Mutating a minibinder against a Fokinia CarD family regulator

The target is a CarD family transcriptional regulator from Fokinia.

Target sequence: MHFDLMWKVSGVSMQEPFQIGDRVIYPSRGIGQIESECNTEIAGVIISSYEIVFINDKVRVKVPKDKIETVGLRHISTKQELENAISVLRSPKTPRRGMWGRIAREYAAKIASGNLSEIAGVLRDLYSSNMADVSSGAKKLYESALILFSTEFSIVFDCELEEAKRYVIGILHYREH

Starting binder sequence: MTNKEAIDLIWKLLAEGAKPEEILERLYEFFGGNEEKTSKYENYVESVLKENGFPVALASKIL

Backbone model:
Amino acid sequence: MHFDLMWKVSGVSMQEPFQIGDRVIYPSRGIGQIESECNTEIAGVIISSYEIVFINDKVRVKVPKDKIETVGLRHISTKQELENAISVLRSPKTPRRGMWGRIAREYAAKIASGNLSEIAGVLRDLYSSNMADVSSGAKKLYESALILFSTEFSIVFDCELEEAKRYVIGILHYREH
Amino acid sequence: MTNKEAIDLIWKLLAEGAKPEEILERLYEFFGGNEEKTSKYENYVESVLKENGFPVALASKIL
């Protein structure tokens, strides 16, 4: 077996290979689990893929093995990686200048990236002790970020989603006060 | 201009947030205006987009 062939694409910064049973994050879809490997044929080309089942809606998708980096598929966070993202929640807000439309698009892109540290930064920046006074656009961004962060938190630490949400909000509230 | 390159183009454009019609338009150009070659990918493009939403689409819905 040629282990160096398995790592050639990773010689720069490739992720570890995936195995059946691995829990993964697919940005824009959420958390899934690799259920199987499969082949499909399109226009004479054989495409070898992972089949992923998502925990929230049980939808199945096929991701070609050579498109993992293209779609941003990653393993679920380790506890250490999650702790690093939690430290961002505690850090000072980053002042934003400019028109809300541009700022909102920047936040939305961070949420959609699936990067927990970036999502934590959005939560930190948008959190308000009085969410009733926050615009509906900012509130939607906050809620989206909260659900994504807390869902992965709940799985990594094996707790209920609502418990994860309360923990995250508690950090944000303490930081504010 | 191979079928593998066409599949690579589809996924690149999907990752950039392209819409189905845009991807098919780019495939048409890729195949030098050959509609028969392009049409072989119509169902694949639709299937992949349905299954694999991308961050740009989510960002548009939030705003």

All structures are predicted, and each effect comes from comparing computed interfaces, with nothing measured.

Step 1 applies N3I and A59F to the starting binder, and predicted affinity is much lower. Originally, binder Asn3 hydrogen-bonds to the backbone of target Ala43, and binder Ala59 rests on target Ala108. Isoleucine cannot make that bond and phenylalanine may be too bulky, but the variant cannot be placed reliably, so both explanations are guesses.

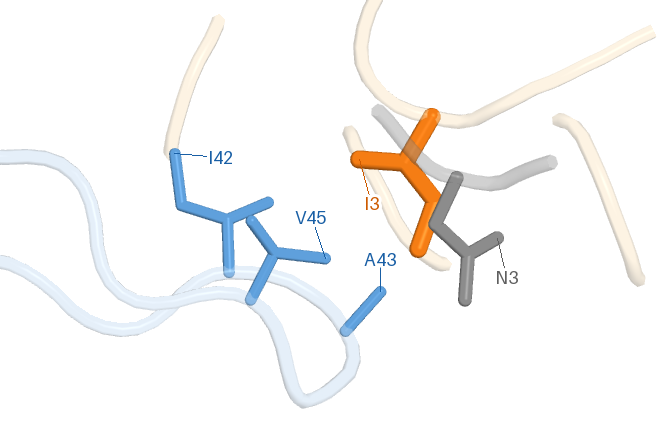
N3I near target Ile42, Ala43 and Val45, with the old side chain gray, the new one orange and the target's residues blue. The close-ups each come from a single predicted structure, whose polar contacts are dashed; some don't hold up in repeat predictions, and the text doesn't count them.

Step 2 combines A15L, E51I and F54H, giving lower predicted affinity. The binder docks differently, with its Leu15 against target Tyr26, Val61, Val71 and their neighbors. Binder position 51 loses its hydrogen bond to the backbone of target Lys62, and binder position 54 leaves target Val71. The new packing apparently fails to repay these losses.

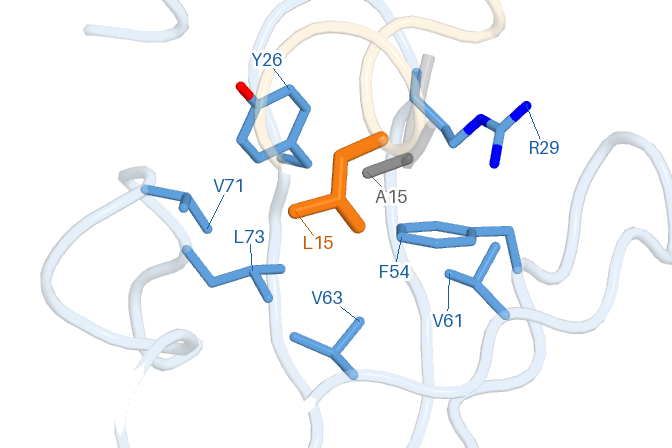
A15L among target Tyr26, Arg29, Val61 and Val71, with the old binder laid onto the new pose.

Step 3 makes the single mutation N52L. Predicted affinity is higher, and this becomes the parent sequence. The loop residue gives up a hydrogen bond to target Tyr26 but now lies against both that ring and target Val61. The pose shifts, and the backbones of binder Glu51 and Leu52 hydrogen-bond to target Arg29. A nonpolar side chain probably suits this aromatic and aliphatic patch better than an amide does.

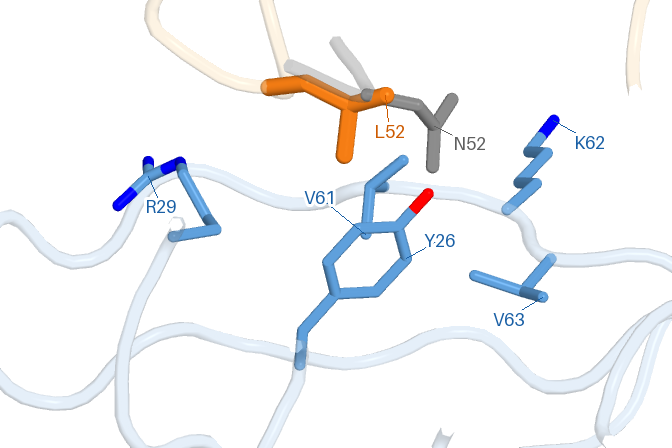
N52L beside target Tyr26, Arg29 and Val61.

Step 4, K12F with E51K, lowers predicted affinity. Binder position 12 only grazes target Thr70 with either side chain. Binder Lys51 keeps the backbone bond to target Arg29 but no longer touches target Arg60. A positive charge near these arginines may be unfavorable, though the two mutations are not separated.

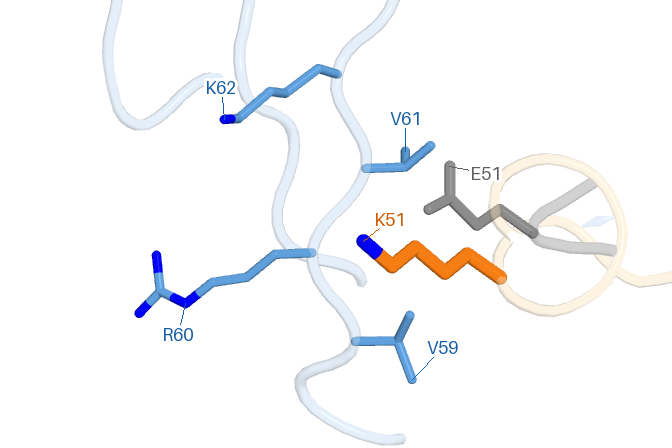
E51K beside target Val59, Arg60, Val61 and Lys62.

Step 5 tries Y44V in helix 3, and predicted affinity comes out lower. Binder Tyr44 leans on target Ile42, whereas valine hardly reaches it, and in the shifted pose binder Tyr41 loses that contact too. This hydrophobic spot seems to need the reach of the larger side chain.

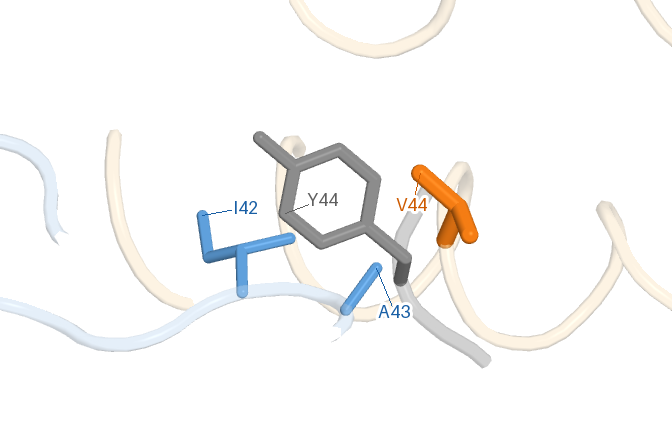
Y44V near target Ile42 and Ala43, with the old binder superposed on the new pose.

Step 6 pairs Y41F with K50R. The result is higher predicted affinity, so both join the parent sequence. Binder Phe41 covers target Ile42 and Ala43 as the tyrosine did, and binder position 50 has no lasting contact before or after. Dropping a hydroxyl beside nonpolar residues could help, but the contacts do not explain the gain.

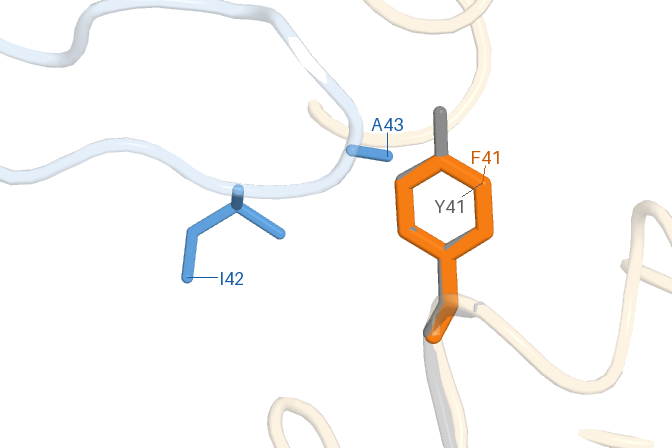
Y41F beside target Ile42 and Ala43.

Step 7 introduces W11F, E51D and L58Y, and predicted affinity is lower. Binder Phe11 retains the tryptophan's partners, target Pro64, Lys67 and Val71, while binder Tyr58 gains target Ser28 and Ala112. However, the shorter Asp51 loses target Val59 and Arg60, and the backbone bond of binder Leu52 moves from target Arg29 to Tyr26. No single mutation can be blamed.

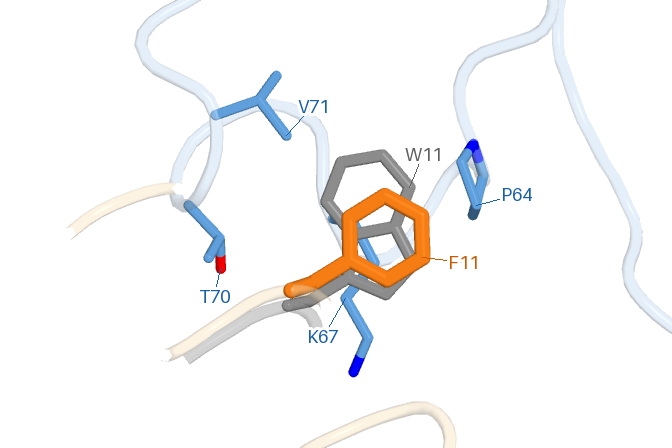
W11F near target Pro64, Lys67 and Val71, with the old binder laid onto the new pose.

Step 8 brings K12E, T38A and L52N, which together lower predicted affinity. Neither Glu12 nor Ala38 of the binder holds a target contact. Binder Asn52 recovers its hydrogen bond to target Tyr26, but its packing on target Val61 and the loop's backbone bonds to target Arg29 disappear. This mirrors step 3, making the reversion the likeliest cause.

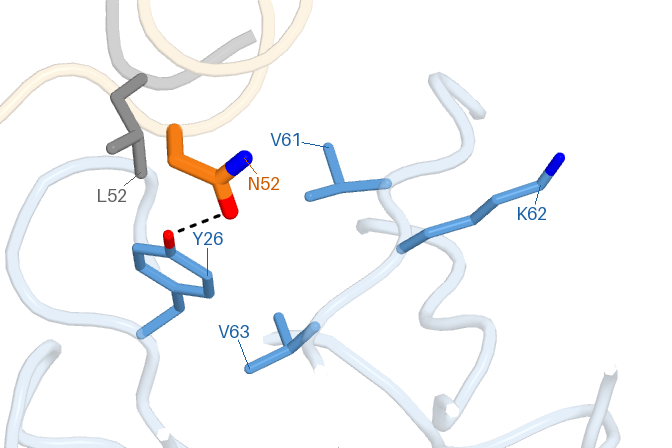
L52N near target Tyr26 and Val61, with the old binder overlaid on the new pose.

In step 9, G53P and L58Y yield lower predicted affinity. Binder Pro53 presses on target Arg29, which the glycine only brushed, and binder Tyr58 reaches target Ser28, Ala112 and Leu148. Yet binder Leu52 loses its backbone bond to that arginine, perhaps because proline restricts the shape of the loop.

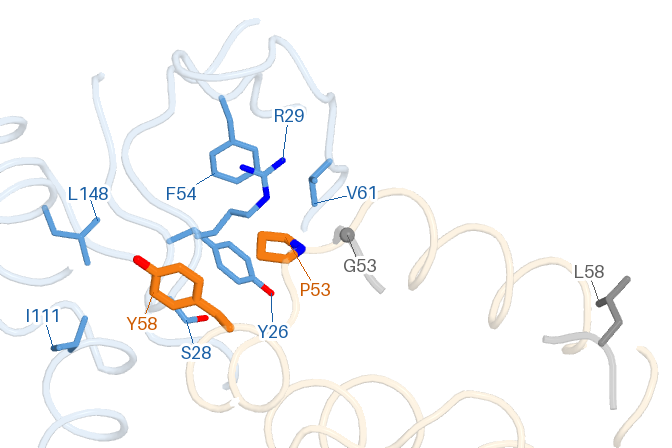
G53P and L58Y near target Tyr26, Ser28, Arg29 and Leu148, with the old binder laid onto the new pose.

Step 10 tests L58Y alone. Predicted affinity is essentially unchanged, and the mutation is not kept. Neither leucine nor tyrosine at this helix 4 position engages the target consistently here. By comparison, the loss in step 9 appears to depend on the proline.

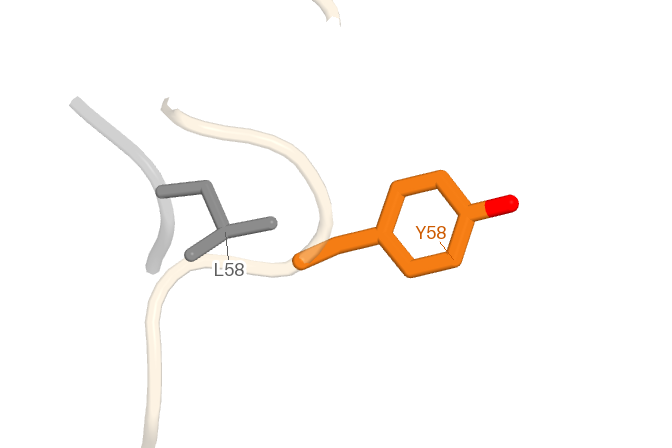
L58Y with the old binder laid onto the new pose and no target residue close enough to draw.

Step 11 combines W11F, G53P and I62L, and predicted affinity falls. Binder Pro53 makes backbone hydrogen bonds to target Tyr26 and Ser28, and binder Leu62 finds target Ala108 and Ile111. Meanwhile, binder position 11 loses target Val71 and binder Glu51 loses target Val61. The contacts alone do not show why this trade is unfavorable.

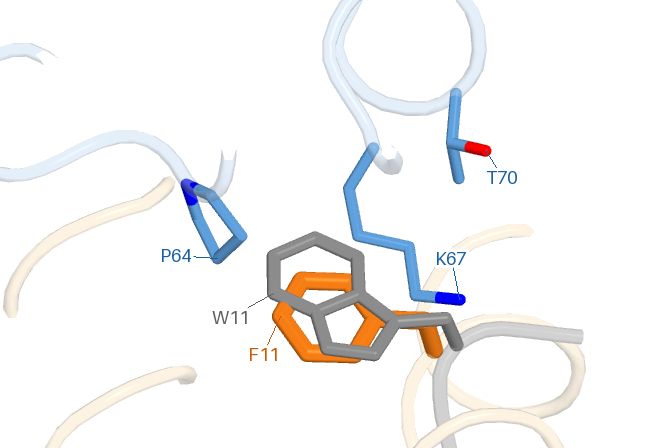
W11F near target Pro64, Lys67 and Thr70, with the old binder superposed on the new pose.

With N3E, F41Y and S47G in step 12, predicted affinity is far lower. No dependable pose emerges, so there are no new contacts to read. Glutamate may disrupt the bond from binder Asn3 to the backbone of target Ala43, and glycine may weaken helix 3, even though the serine it replaces has no stable target contact.

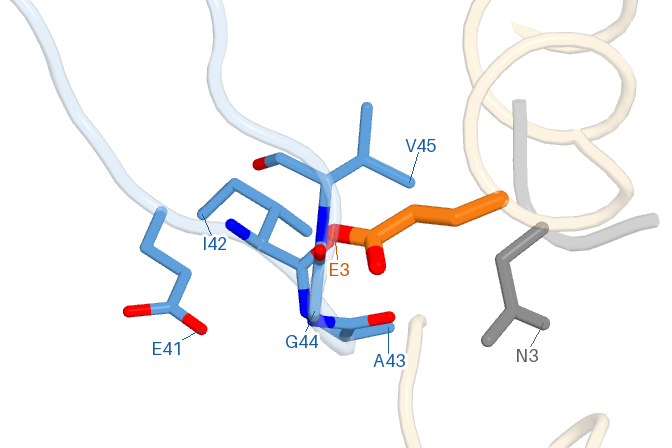
N3E near target Glu41, Ala43 and Val45, with the variant laid onto the earlier design's pose.

Step 13, L58Y with I62L, leaves predicted affinity about level, and the parent sequence stays. Neither helix 4 position settles on the target before or after, which fits the neutral result. Binder Tyr44 picks up target Ile47 without evident benefit.

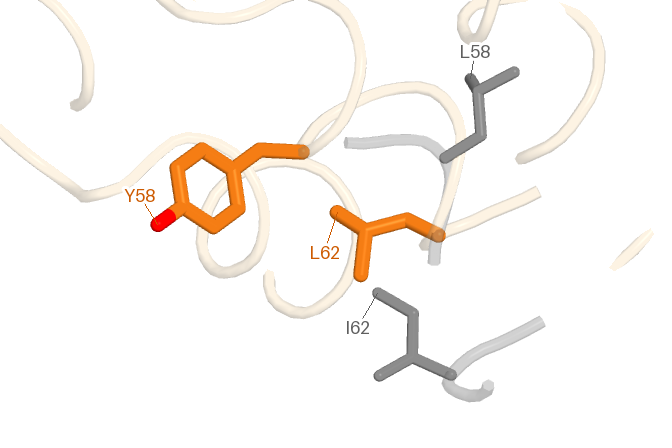
L58Y and I62L with the old binder laid onto the new pose and no target residue within drawing distance.

Step 14 isolates W11F, and predicted affinity is much lower. The smaller ring still touches target Pro64, Lys67 and Val71, but the binder shifts. Its Asp8 and Ala15 lose packing on target Lys67 and Thr70, respectively, and its Leu52 backbone bonds to target Tyr26 instead of Arg29. In this background, tryptophan's bulk may hold helix 1 in a more favorable position.

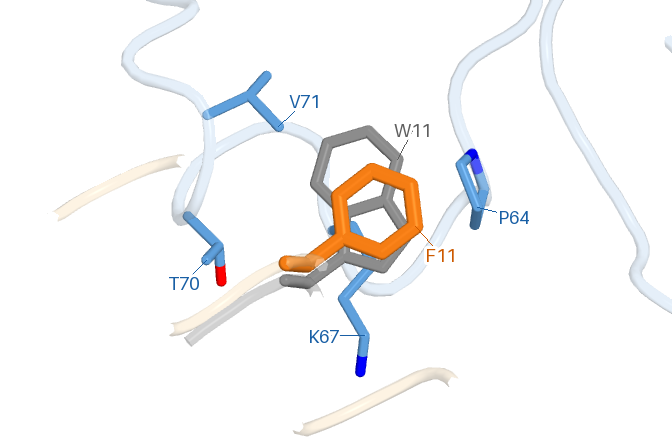
W11F beside target Pro64, Lys67, Thr70 and Val71, with the old binder overlaid on the new pose.

Step 15 makes N3T and L52F, sharply lowering predicted affinity. Binder Thr3 touches target Ala43 and Val45 but lacks the asparagine's hydrogen bond. Binder Phe52 keeps target Tyr26 while losing target Val61 and the backbone bond to target Arg29. Either mutation could account for the drop.

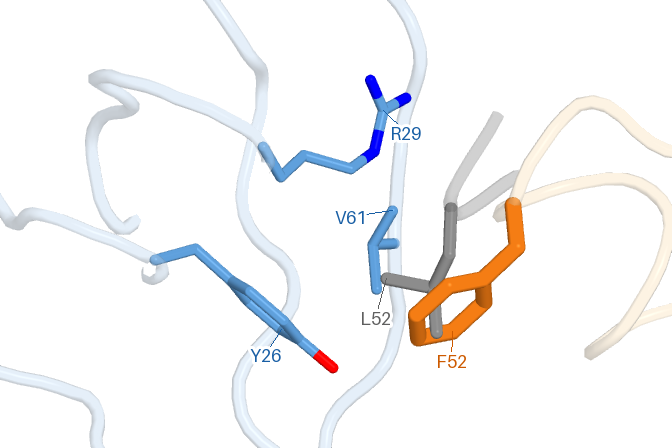
L52F near target Tyr26, Arg29 and Val61.

Step 16 tries K12E, F41L and L52F, and predicted affinity is far lower. Here binder Phe52 spreads over target Tyr26, Val61, Lys62 and Val63, again without the bond to target Arg29. Binder Leu41 loses target Ile42, and binder position 12 loses its faint contact with target Thr70. Broader packing at one site does not appear to offset the rest.

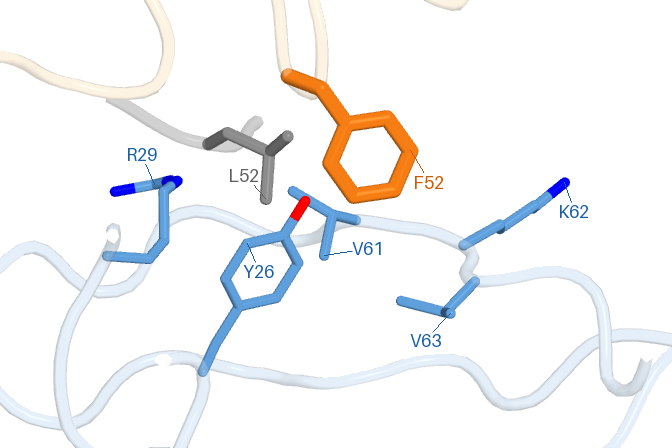
L52F among target Tyr26, Arg29, Val61, Lys62 and Val63.

Step 17 combines W11F, L58Y and I62L. Predicted affinity is higher, and all three enter the parent sequence. Binder position 11 keeps target Pro64 and Lys67 but releases Val71. In the shifted pose, two previously idle helix 4 positions engage: Tyr58 meets target Pro27, Ser28, Ala112 and Leu148, and Leu62 meets target Ala108 and Ile111. The backbone of binder Gly53 also bonds to target Tyr26.

Since W11F alone is strongly unfavorable and the other two together are neutral, the gain belongs to the combination. Possibly the smaller ring permits a shift that pays off only when helix 4 can fill the mostly nonpolar surface it then faces.

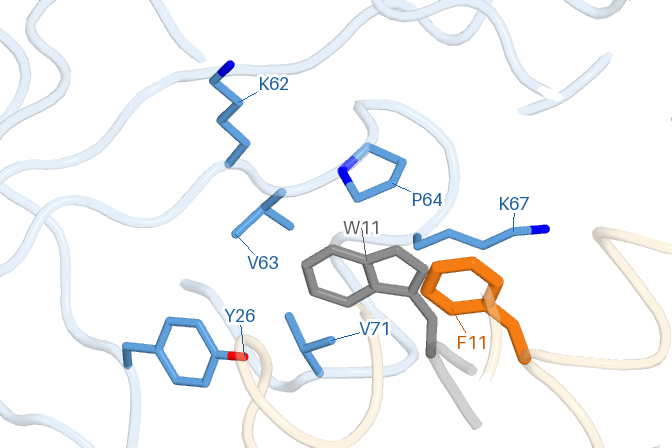
W11F near target Tyr26, Pro64, Lys67 and Val71.

Step 18 introduces N3F, L52D and F54L, with much lower predicted affinity. The binder adopts a different pose. Its Asp52 forms a salt bridge with target Arg60, away from the patch around target Tyr26 that leucine lightly touched. Its Phe3 lacks the hydrogen bond to target Ala43, and its position 54 leaves target Thr70 and Val71. The new ion pair seems a poor substitute.

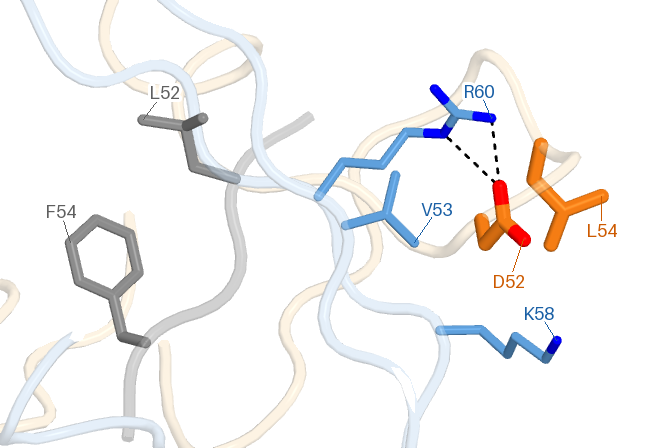
L52D and F54L with target Val53, Lys58 and Arg60, the old binder laid onto the new pose.

Step 19 makes K40I, Y58Q and A59T, and predicted affinity drops steeply. Binder positions 40 and 59 keep their respective partners, target Ala43 and Ala108. Binder Gln58 retains only target Ser28, and the binder's loop loses its bond to target Tyr26 and its packing on target Thr70 and Val71. Removing the aromatic ring is a plausible cause, though it is not isolated.

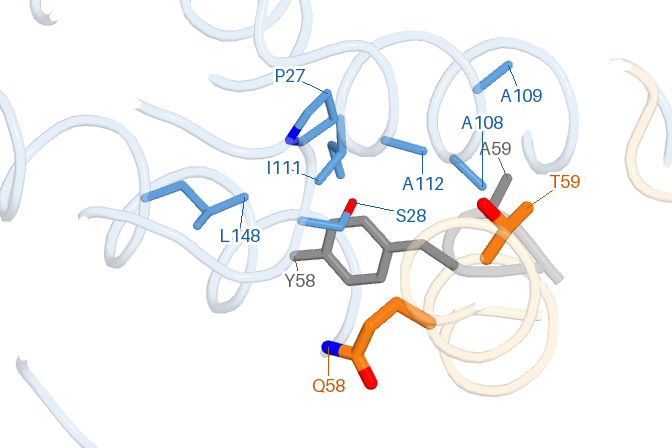
Y58Q and A59T near target Pro27, Ser28, Ala108, Ala112 and Leu148.

The best design comes from step 17. It carries W11F, Y41F, K50R, N52L, L58Y and I62L, and has a confidently modelled interface and much higher predicted affinity than the start.

Final sequence: MTNKEAIDLIFKLLAEGAKPEEILERLYEFFGGNEEKTSKFENYVESVLRELGFPVAYASKLL

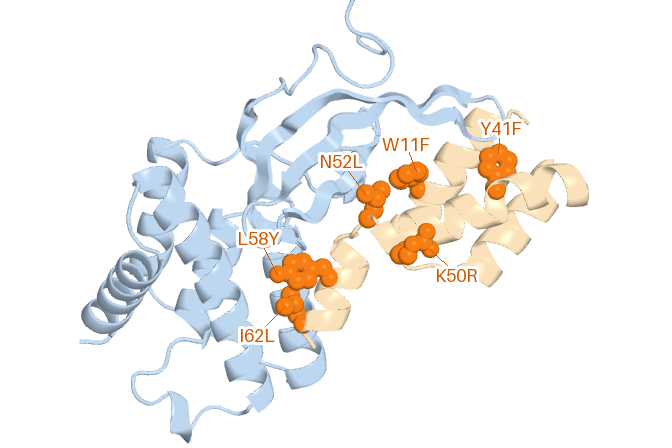
The final complex, with the target pale blue, the binder pale orange and side chains that differ from the start as orange spheres.

The predictions favor a binder that covers several nonpolar patches and secures them with hydrogen bonds involving the backbone. Target Ile42, Ala43, Val45 and Ile47 take the binder's Ile7 and aromatic rings at its positions 41 and 44. Binder Asn3 adds a hydrogen bond there, and every variant replacing it has much lower predicted affinity, though always alongside other mutations. Binder Lys4 and Asp8 form salt bridges with target Asp66 and Lys67, but their contribution is untested.

In the binder's loop, facing target Tyr26, Arg29 and Val71, the predictions favor leucine at 52, although it touches only lightly in the final pose, along with Glu51, a flexible Gly53 and an aromatic Phe54. Binder Phe11, Tyr58 and Leu62 are favored as a set, with the first on target Pro64 and Lys67 and the others reaching target Ala108, Ile111, Ala112 and Leu148.

The clearest things to avoid in the binder are valine at 44, asparagine at 52, and Phe11 without both helix 4 partners. Evidence from combined mutations also argues against proline at 53, phenylalanine or aspartate at 52, glutamine at 58, and replacing Glu51. Extra contacts at one site often come with lower predicted affinity when established ones are lost elsewhere.